Designing a minibinder against a Knr4/Smi1-like domain

The surface this binder covers, on a Knr4/Smi1-like domain-containing protein, is made mostly of loops and short stretches of strand. It offers exposed aromatic and aliphatic side chains, a number of acidic groups and a few arginines. The binder is a helical protein of 69 residues.

Target sequence: MSKFNHYTVIPNIHTQSSELVLPSVEDINNCEQVLNFNFEEDYKTYILQYGVGILGGTYIRIYAPNRMITERKEWLERVTQYYFWDDGKDVLTKEQVLEGICIGDTFDGDEIIFYNNTYFVLPRHEENIYALGNNLYDAIEWLCTKGILTEAFPEREFEPFNE

Starting binder: MTIFERFLEAFAEVLPNYGEAFLKAHEENGPETGDEVKELLIRFSEAMKMSRKDKKLMIRLFYSFFPNA

Structure prediction before any mutation:
Amino acid sequence: MSKFNHYTVIPNIHTQSSELVLPSVEDINNCEQVLNFNFEEDYKTYILQYGVGILGGTYIRIYAPNRMITERKEWLERVTQYYFWDDGKDVLTKEQVLEGICIGDTFDGDEIIFYNNTYFVLPRHEENIYALGNNLYDAIEWLCTKGILTEAFPEREFEPFNE
Amino acid sequence: MTIFERFLEAFAEVLPNYGEAFLKAHEENGPETGDEVKELLIRFSEAMKMSRKDKKLMIRLFYSFFPNA
């Protein structure tokens, strides 16, 4: 039974459809190969269950595997050039951040990375780095409930991007 | 019309209390990319102290126009 079964699918605002847009297992495996890492099991469960869209009152976006591949180079260049999380150096060094895979974001521009079997957030407007836990479910719950980067909220609504 | 102009039209329709202010702020020089639109909306929602309900609608509308931003 999935940890994510209590999330509620809402229809896309444009299409009025609740149809999910799921990656394949092959997409997941290819991303692991190309980027040379292994996804955590909750990520695989989540993305195969809900797919491409936004979650948690439309605040959290978890990327499908192909996006991680296509955006990798630009992400590395930007983070290398504009690194500002100096207060987070005891959580992750810059080298460790650059080894992490960006697997999602928030609407406010906070970036969620996966490094060494742990999820972290790189805030848009803070120099700190926060550890979110070692599974995606706990990472989502941190973002929704801690009140650190945004006011806490109870919604676990998923809106698919199903043009 | 550009995709940004279409977004502005939809924004003013869905959230009329905010759409006129946002249009006025950007009427001369619009952003060129979805990433630029997103940054403007983040700053706008903070400046206007948008409620969570209104921010939620704005975010849904934004991603319907700029799903890759």

All structures and outcomes here are a prediction model's reading of the interface, and none has been measured in the lab.

At the start, the binder's third helix sets K38, E39 and I42 against target residues D105, F107, D108 and R124. Its fourth helix, carrying positions 52 to 63, also covers the target's F107 and reaches I13, T58 and the glutamates near the target's C-terminus. The binder ends in a loop whose backbone hydrogen-bonds to target R61. Each candidate is made from the best design so far, the template, and compared with it. Replacements always refer to the binder.

With R52E, the binder is predicted to underperform the template. R52, in the fourth helix, lies against target F153 and forms a salt bridge with E155, whereas the glutamate finds no stable partner. An acid is probably a poor match for this acidic stretch of the target.

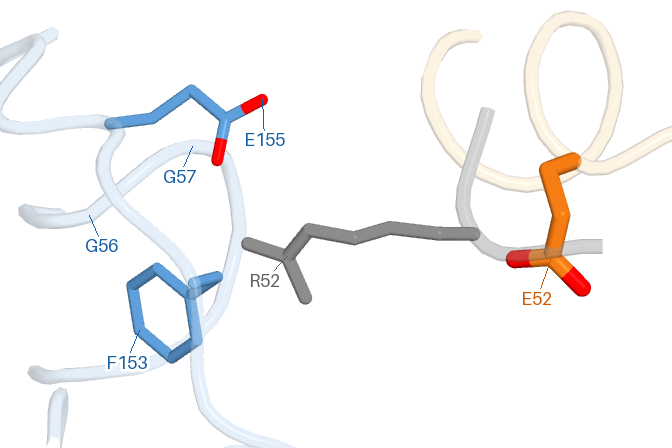
R52E near target F153 and E155, with the old side chain gray, the new one orange and target residues blue. The close-ups each come from a single predicted structure, whose polar contacts are dashed; the text counts only contacts that most of the models share.

Together, M58F, Y63D and P67F are very harmful to predicted binding. The model cannot place this binder with confidence, so there are no new contacts to read. In the template, M58 rests on target F107, Y63 fits among target I54, R61, F107 and F161, and the backbone of P67 bonds to R61. Putting a charge in the tyrosine's largely hydrophobic site looks costly, but the effects cannot be separated.

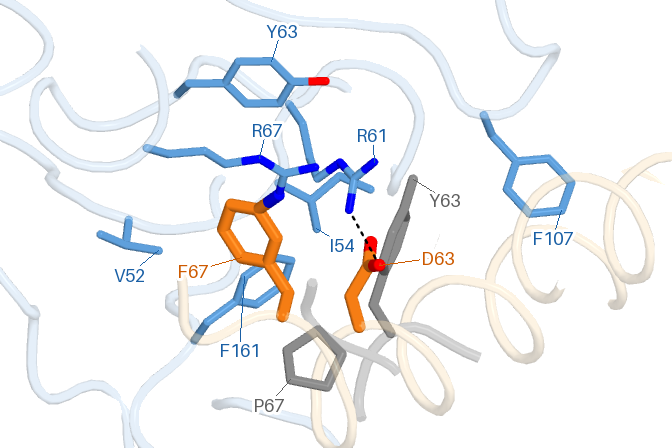
Y63D and P67F with target I54, R61, F107 and F161.

With A69K, binding drops sharply, according to the model. This terminal residue keeps its backbone hydrogen bond to target R61, and binder F65 and P67 even gain packing, so the contacts do not explain the loss.

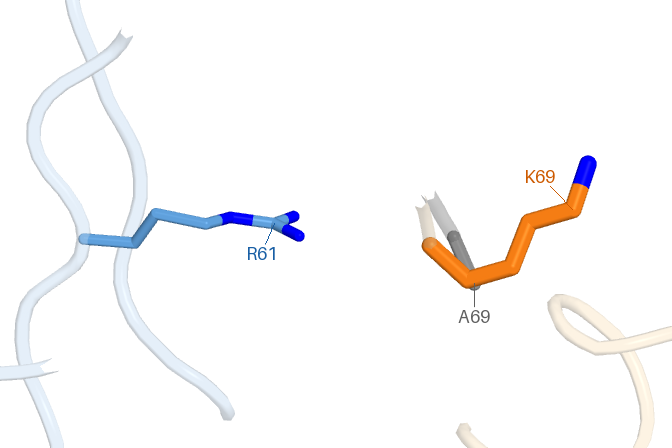
A69K beside target R61.

The candidate carrying R52K, K56L and M58Y is predicted to bind more weakly than the template. K52 only grazes target E151 and F153. L56 touches target G57 and Y59 but gives up the lysine's salt bridge to E157, while Y58 still rests on F107. Salt bridges from binder K38 and K55 also disappear, so poorer charge pairing is a plausible cause, though no single replacement can be blamed.

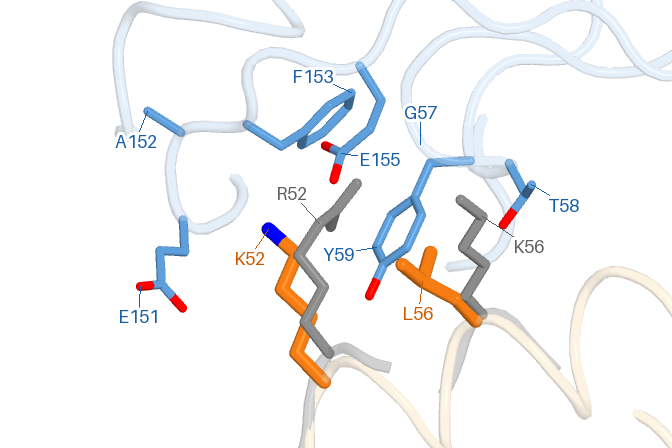
K56L and R52K near target G57, Y59, E151, F153 and E155.

After I42R, K56E and R60F, predicted binding is greatly reduced. In the third helix, R42 gains a hydrogen bond to the backbone of target F107 but brings its charge close to target R124. E56 faces target E157 with a like charge where there was a salt bridge. F60 packs against target I10, I13 and I54, but loses the arginine's salt bridge to E159 and hydrogen bond to the P11 backbone. Any of these could contribute.

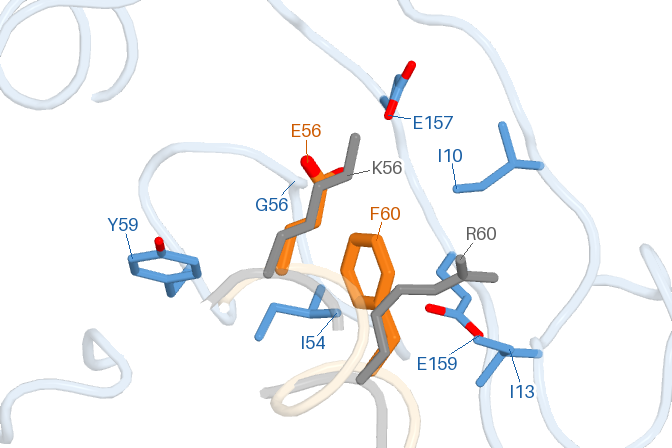
R60F and K56E among target I10, I13, I54, E157 and E159.

With F62Y, the binder performs like the template in the prediction. Either ring lies on target F107 from the fourth helix, and the added hydroxyl finds no partner. Contacts shift a little elsewhere, but the phenylalanine stays.

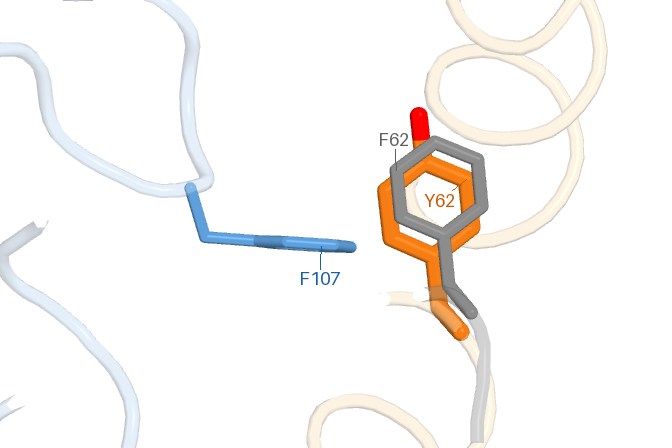
F62Y against target F107.

R52V is harmful to predicted binding. The short valine just brushes target E151, giving up both the packing on F153 and the salt bridge to E155. Since a neutral residue suffers here as well as an acidic one, the loss of the long, positive side chain probably matters in itself.

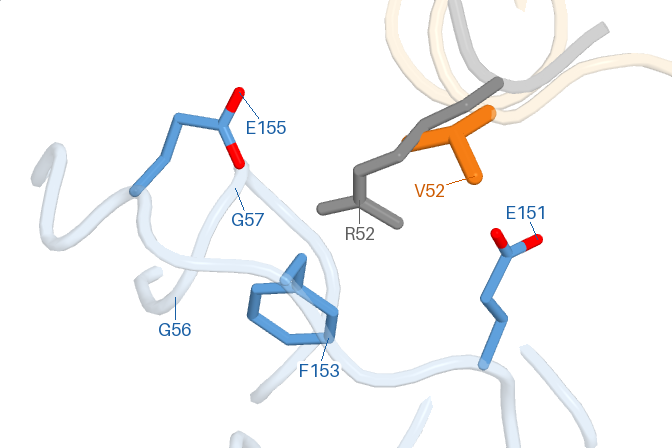
R52V near target E151, F153 and E155.

With K38M, R60H and Y63L, modelled binding falls steeply, and no reliable binding arrangement emerges. The replacements take away the lysine that pairs with target D105, the arginine that bridges target P11 and E159, and the ring that sits between target F107 and F161. Their individual costs are unknown.

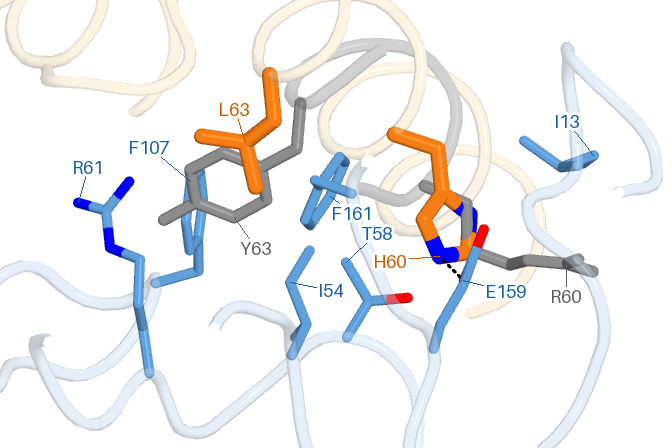
R60H and Y63L with target I13, I54, F107, E159 and F161.

The R60E candidate is expected to bind more weakly than the template. The glutamate still touches target I13 and E159, but the salt bridge becomes a meeting of like charges and the hydrogen bond to the target's P11 backbone is gone. New packing of binder L57 and L61 on I13 evidently does not compensate.

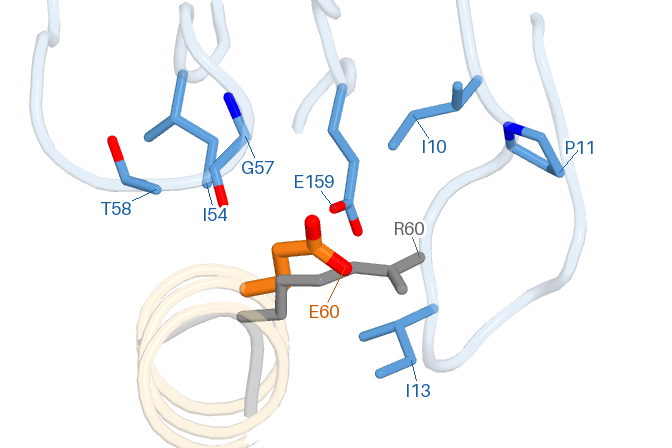
R60E near target P11, I13, T58 and E159.

After K38F, R52K and A69G, predicted binding is much reduced, and the binder's placement is too uncertain to interpret. A phenylalanine cannot reproduce K38's salt bridge to target D105, and glycine may loosen the tail beside target R61, but neither explanation is tested alone.

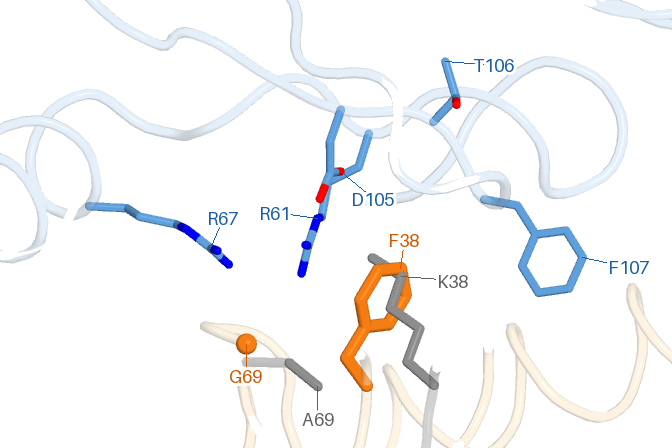
K38F and A69G with target R61, R67, D105 and F107.

With M58F, I59V and Y63A, the binder is predicted to fall far short of the template. V59 keeps the isoleucine's contacts with target T58 and F107. F58, however, makes no lasting contact, and A63 touches target I54 and F161 without reaching R61 or F107. Binder K38 and I42 also leave F107, so uncovering that ring is a likely part of the loss.

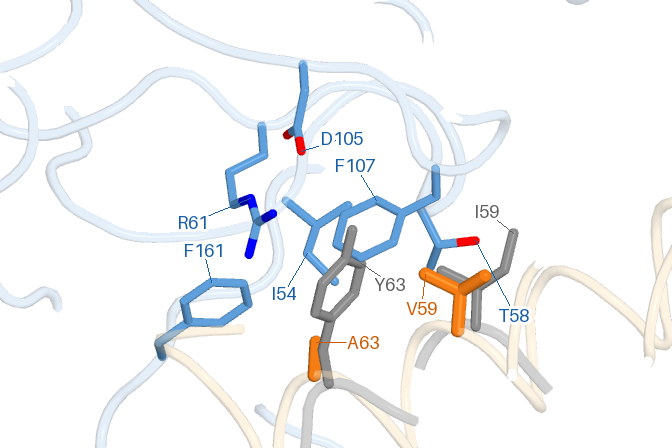
Y63A and I59V among target I54, T58, R61, F107 and F161.

The combination of I42F, R60P and L61Y is strongly detrimental to predicted binding. F42 leaves target F107 and touches D108 and H125, while Y61 packs on target I13, which the leucine hardly reached. P60 retains the arginine's packing but none of its polar bonds, and a proline may also strain the fourth helix.

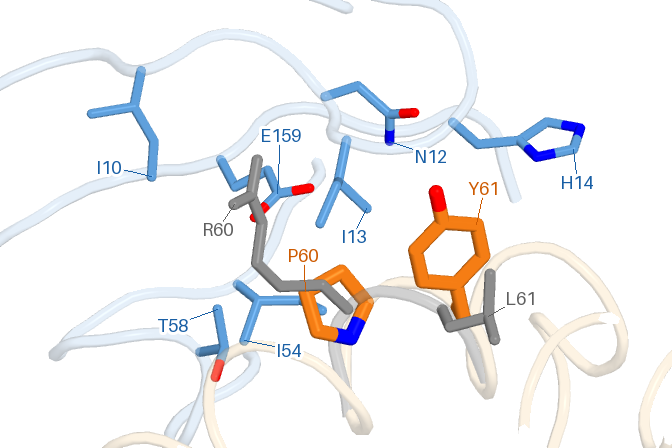
R60P and L61Y near target I13, H14, T58 and E159.

With R52K alone, binding holds steady, according to the model. The lysine trades the arginine's contacts with target F153 and E155 for a salt bridge to E151. Set beside the glutamate and valine results, this suggests that position 52 needs a positive charge and can use either acid. The template keeps its arginine.

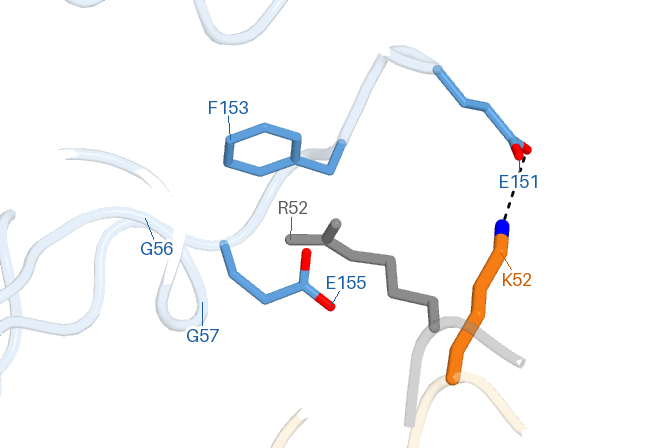
R52K near target E151, F153 and E155.

The K38R candidate is predicted to bind more strongly than the template. Like the lysine, the arginine pairs with target D105, packs on F107 and sits near the positive R61. Elsewhere, binder P67 gains contact with target F161 and binder K55 loses its salt bridge to D108. The contacts give no clear reason for the gain, though a flat guanidinium may suit a carboxylate and a neighboring ring better than an amine does. This candidate becomes the template.

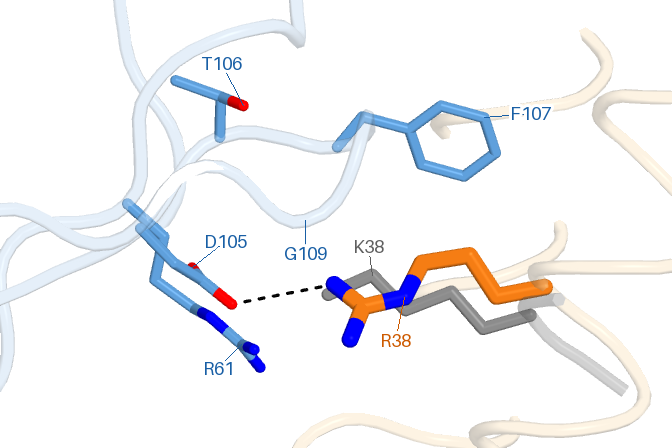
K38R with target R61, D105 and F107.

After I59V, predicted binding is essentially unchanged. The valine touches target T58 and F107 just as the isoleucine does, so the extra carbon seems to contribute little at this point on the fourth helix. The template retains I59.

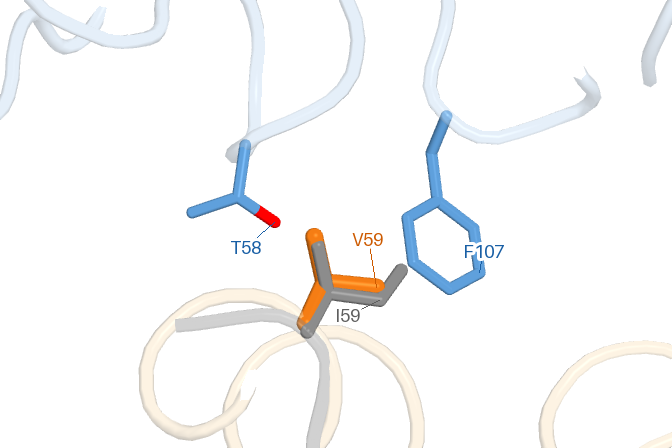
I59V against target T58 and F107.

With R60F alone, the binder is predicted to perform far below the template. The ring packs on target I10, I13 and E159, but can form neither the salt bridge to E159 nor the hydrogen bond to the P11 backbone. Hydrophobic contact appears to be no substitute.

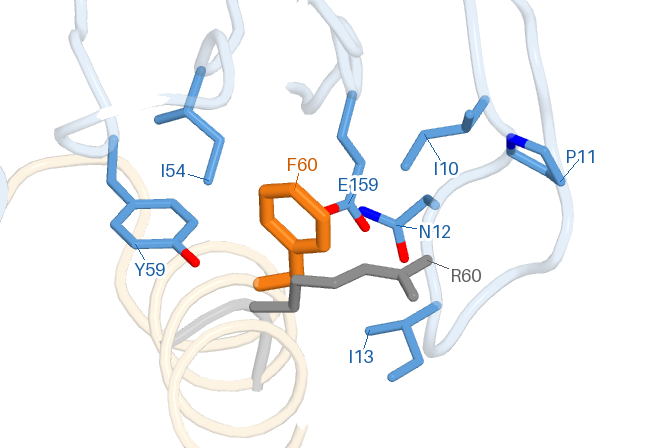
R60F among target I10, P11, I13 and E159.

R60K is very harmful to predicted binding. The lysine preserves the packing on target I13, T58 and E159, and the salt bridge too, yet misses the P11 backbone. Every replacement at position 60 with readable contacts loses that hydrogen bond, which suggests that the guanidinium's reach and geometry matter beyond its charge. The contacts do not explain why glutamate cost less against its template than lysine does here.

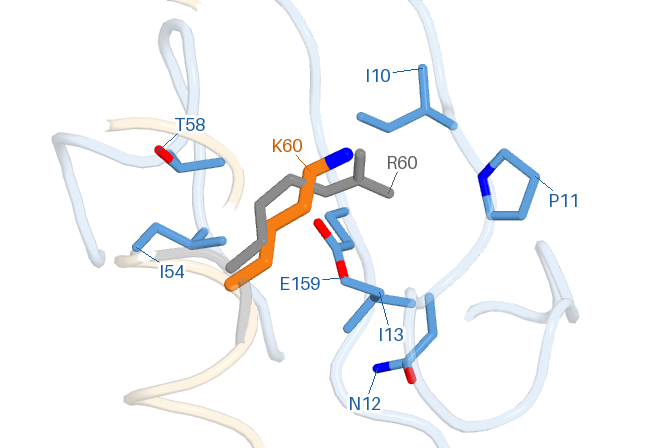
R60K near target P11, I13, T58 and E159.

With R6E, S45A and N68G, binding rises, according to the model. Positions 6 and 45, in the first and third helices, make no persistent target contact before or after. In the tail, N68 only skimmed the target, whereas G68 forms a backbone hydrogen bond to target R67. Binder P67 gains contact with target N162, S64 bonds to target N12, and R52 packs on target E151. Glycine may let the tail settle more closely, but the credit belongs to the set, and all three replacements enter the template.

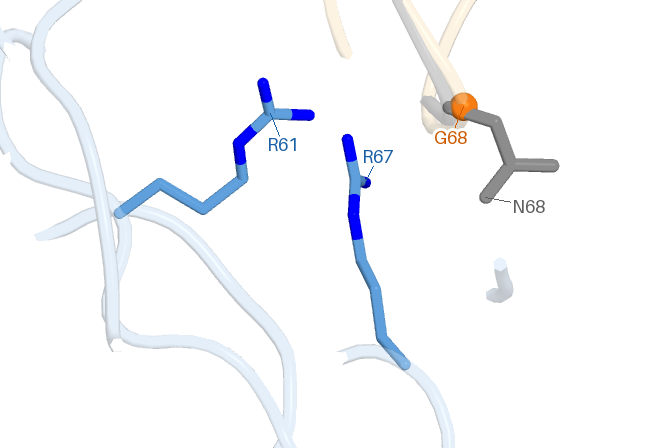
N68G beside target R61 and R67.

The candidate with L57Q, F65M and P67S is predicted to bind far more weakly than the template. Q57 packs on target I13, which the leucine scarcely met, and M65 follows the phenylalanine onto target H14. S67 keeps the proline's backbone bonds to target R61 and R67 and adds one to the backbone of N162. Binder R52 switches from target E151 to E155. Little here accounts for so large a loss, although removing the proline could make the tail less ordered.

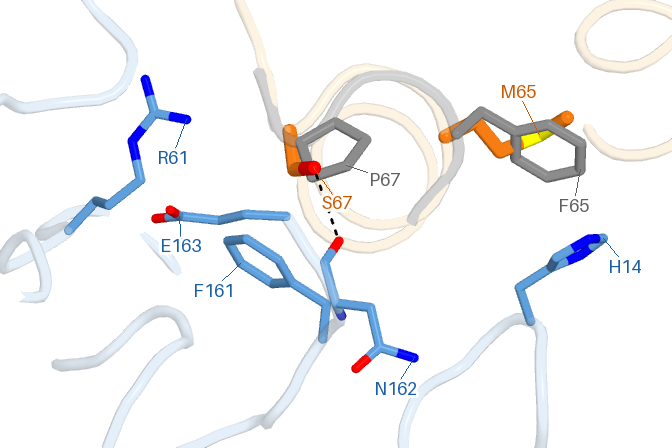
P67S and F65M with target H14, R61, F161, N162 and E163.

The best design therefore carries K38R together with R6E, S45A and N68G. Its interface is modelled with confidence, and it is predicted to bind far better than the starting design.

Final binder: MTIFEEFLEAFAEVLPNYGEAFLKAHEENGPETGDEVRELLIRFAEAMKMSRKDKKLMIRLFYSFFPGA

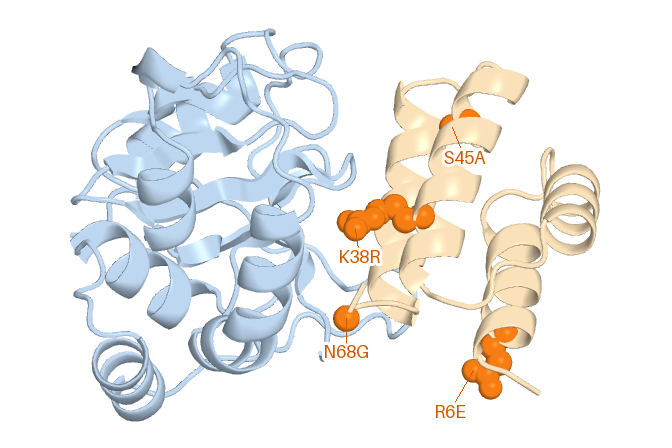
The final complex, with the target pale blue, the binder pale orange and the side chains that differ from the start as orange spheres.

The predictions favor a binder that covers target F107 with hydrophobic side chains and pairs the surrounding acids with long, basic ones. Binder I42, M58, I59, F62 and Y63 supply the cover, with Y63 also reaching target I54, R61 and F161. Valine is tolerated at 59 and tyrosine at 62. Every candidate that replaces Y63 fares much worse, though always with other changes present.

Among the charged positions, the clearest preference is arginine at 60, where it engages both target E159 and the P11 backbone. Arginine is also favored over lysine at 38, facing target D105, while either serves at 52, near target E151 and E155. Binder K56 pairs with target E157 and binder E39 with target R124, though neither is tested alone. The favored tail is P67, G68 and A69, presenting its backbone to target R61 and R67. The predictions argue against an acidic or short hydrophobic residue at 52, a lysine at 69, and any exchange that gives up the polar bonds of R60 for extra packing.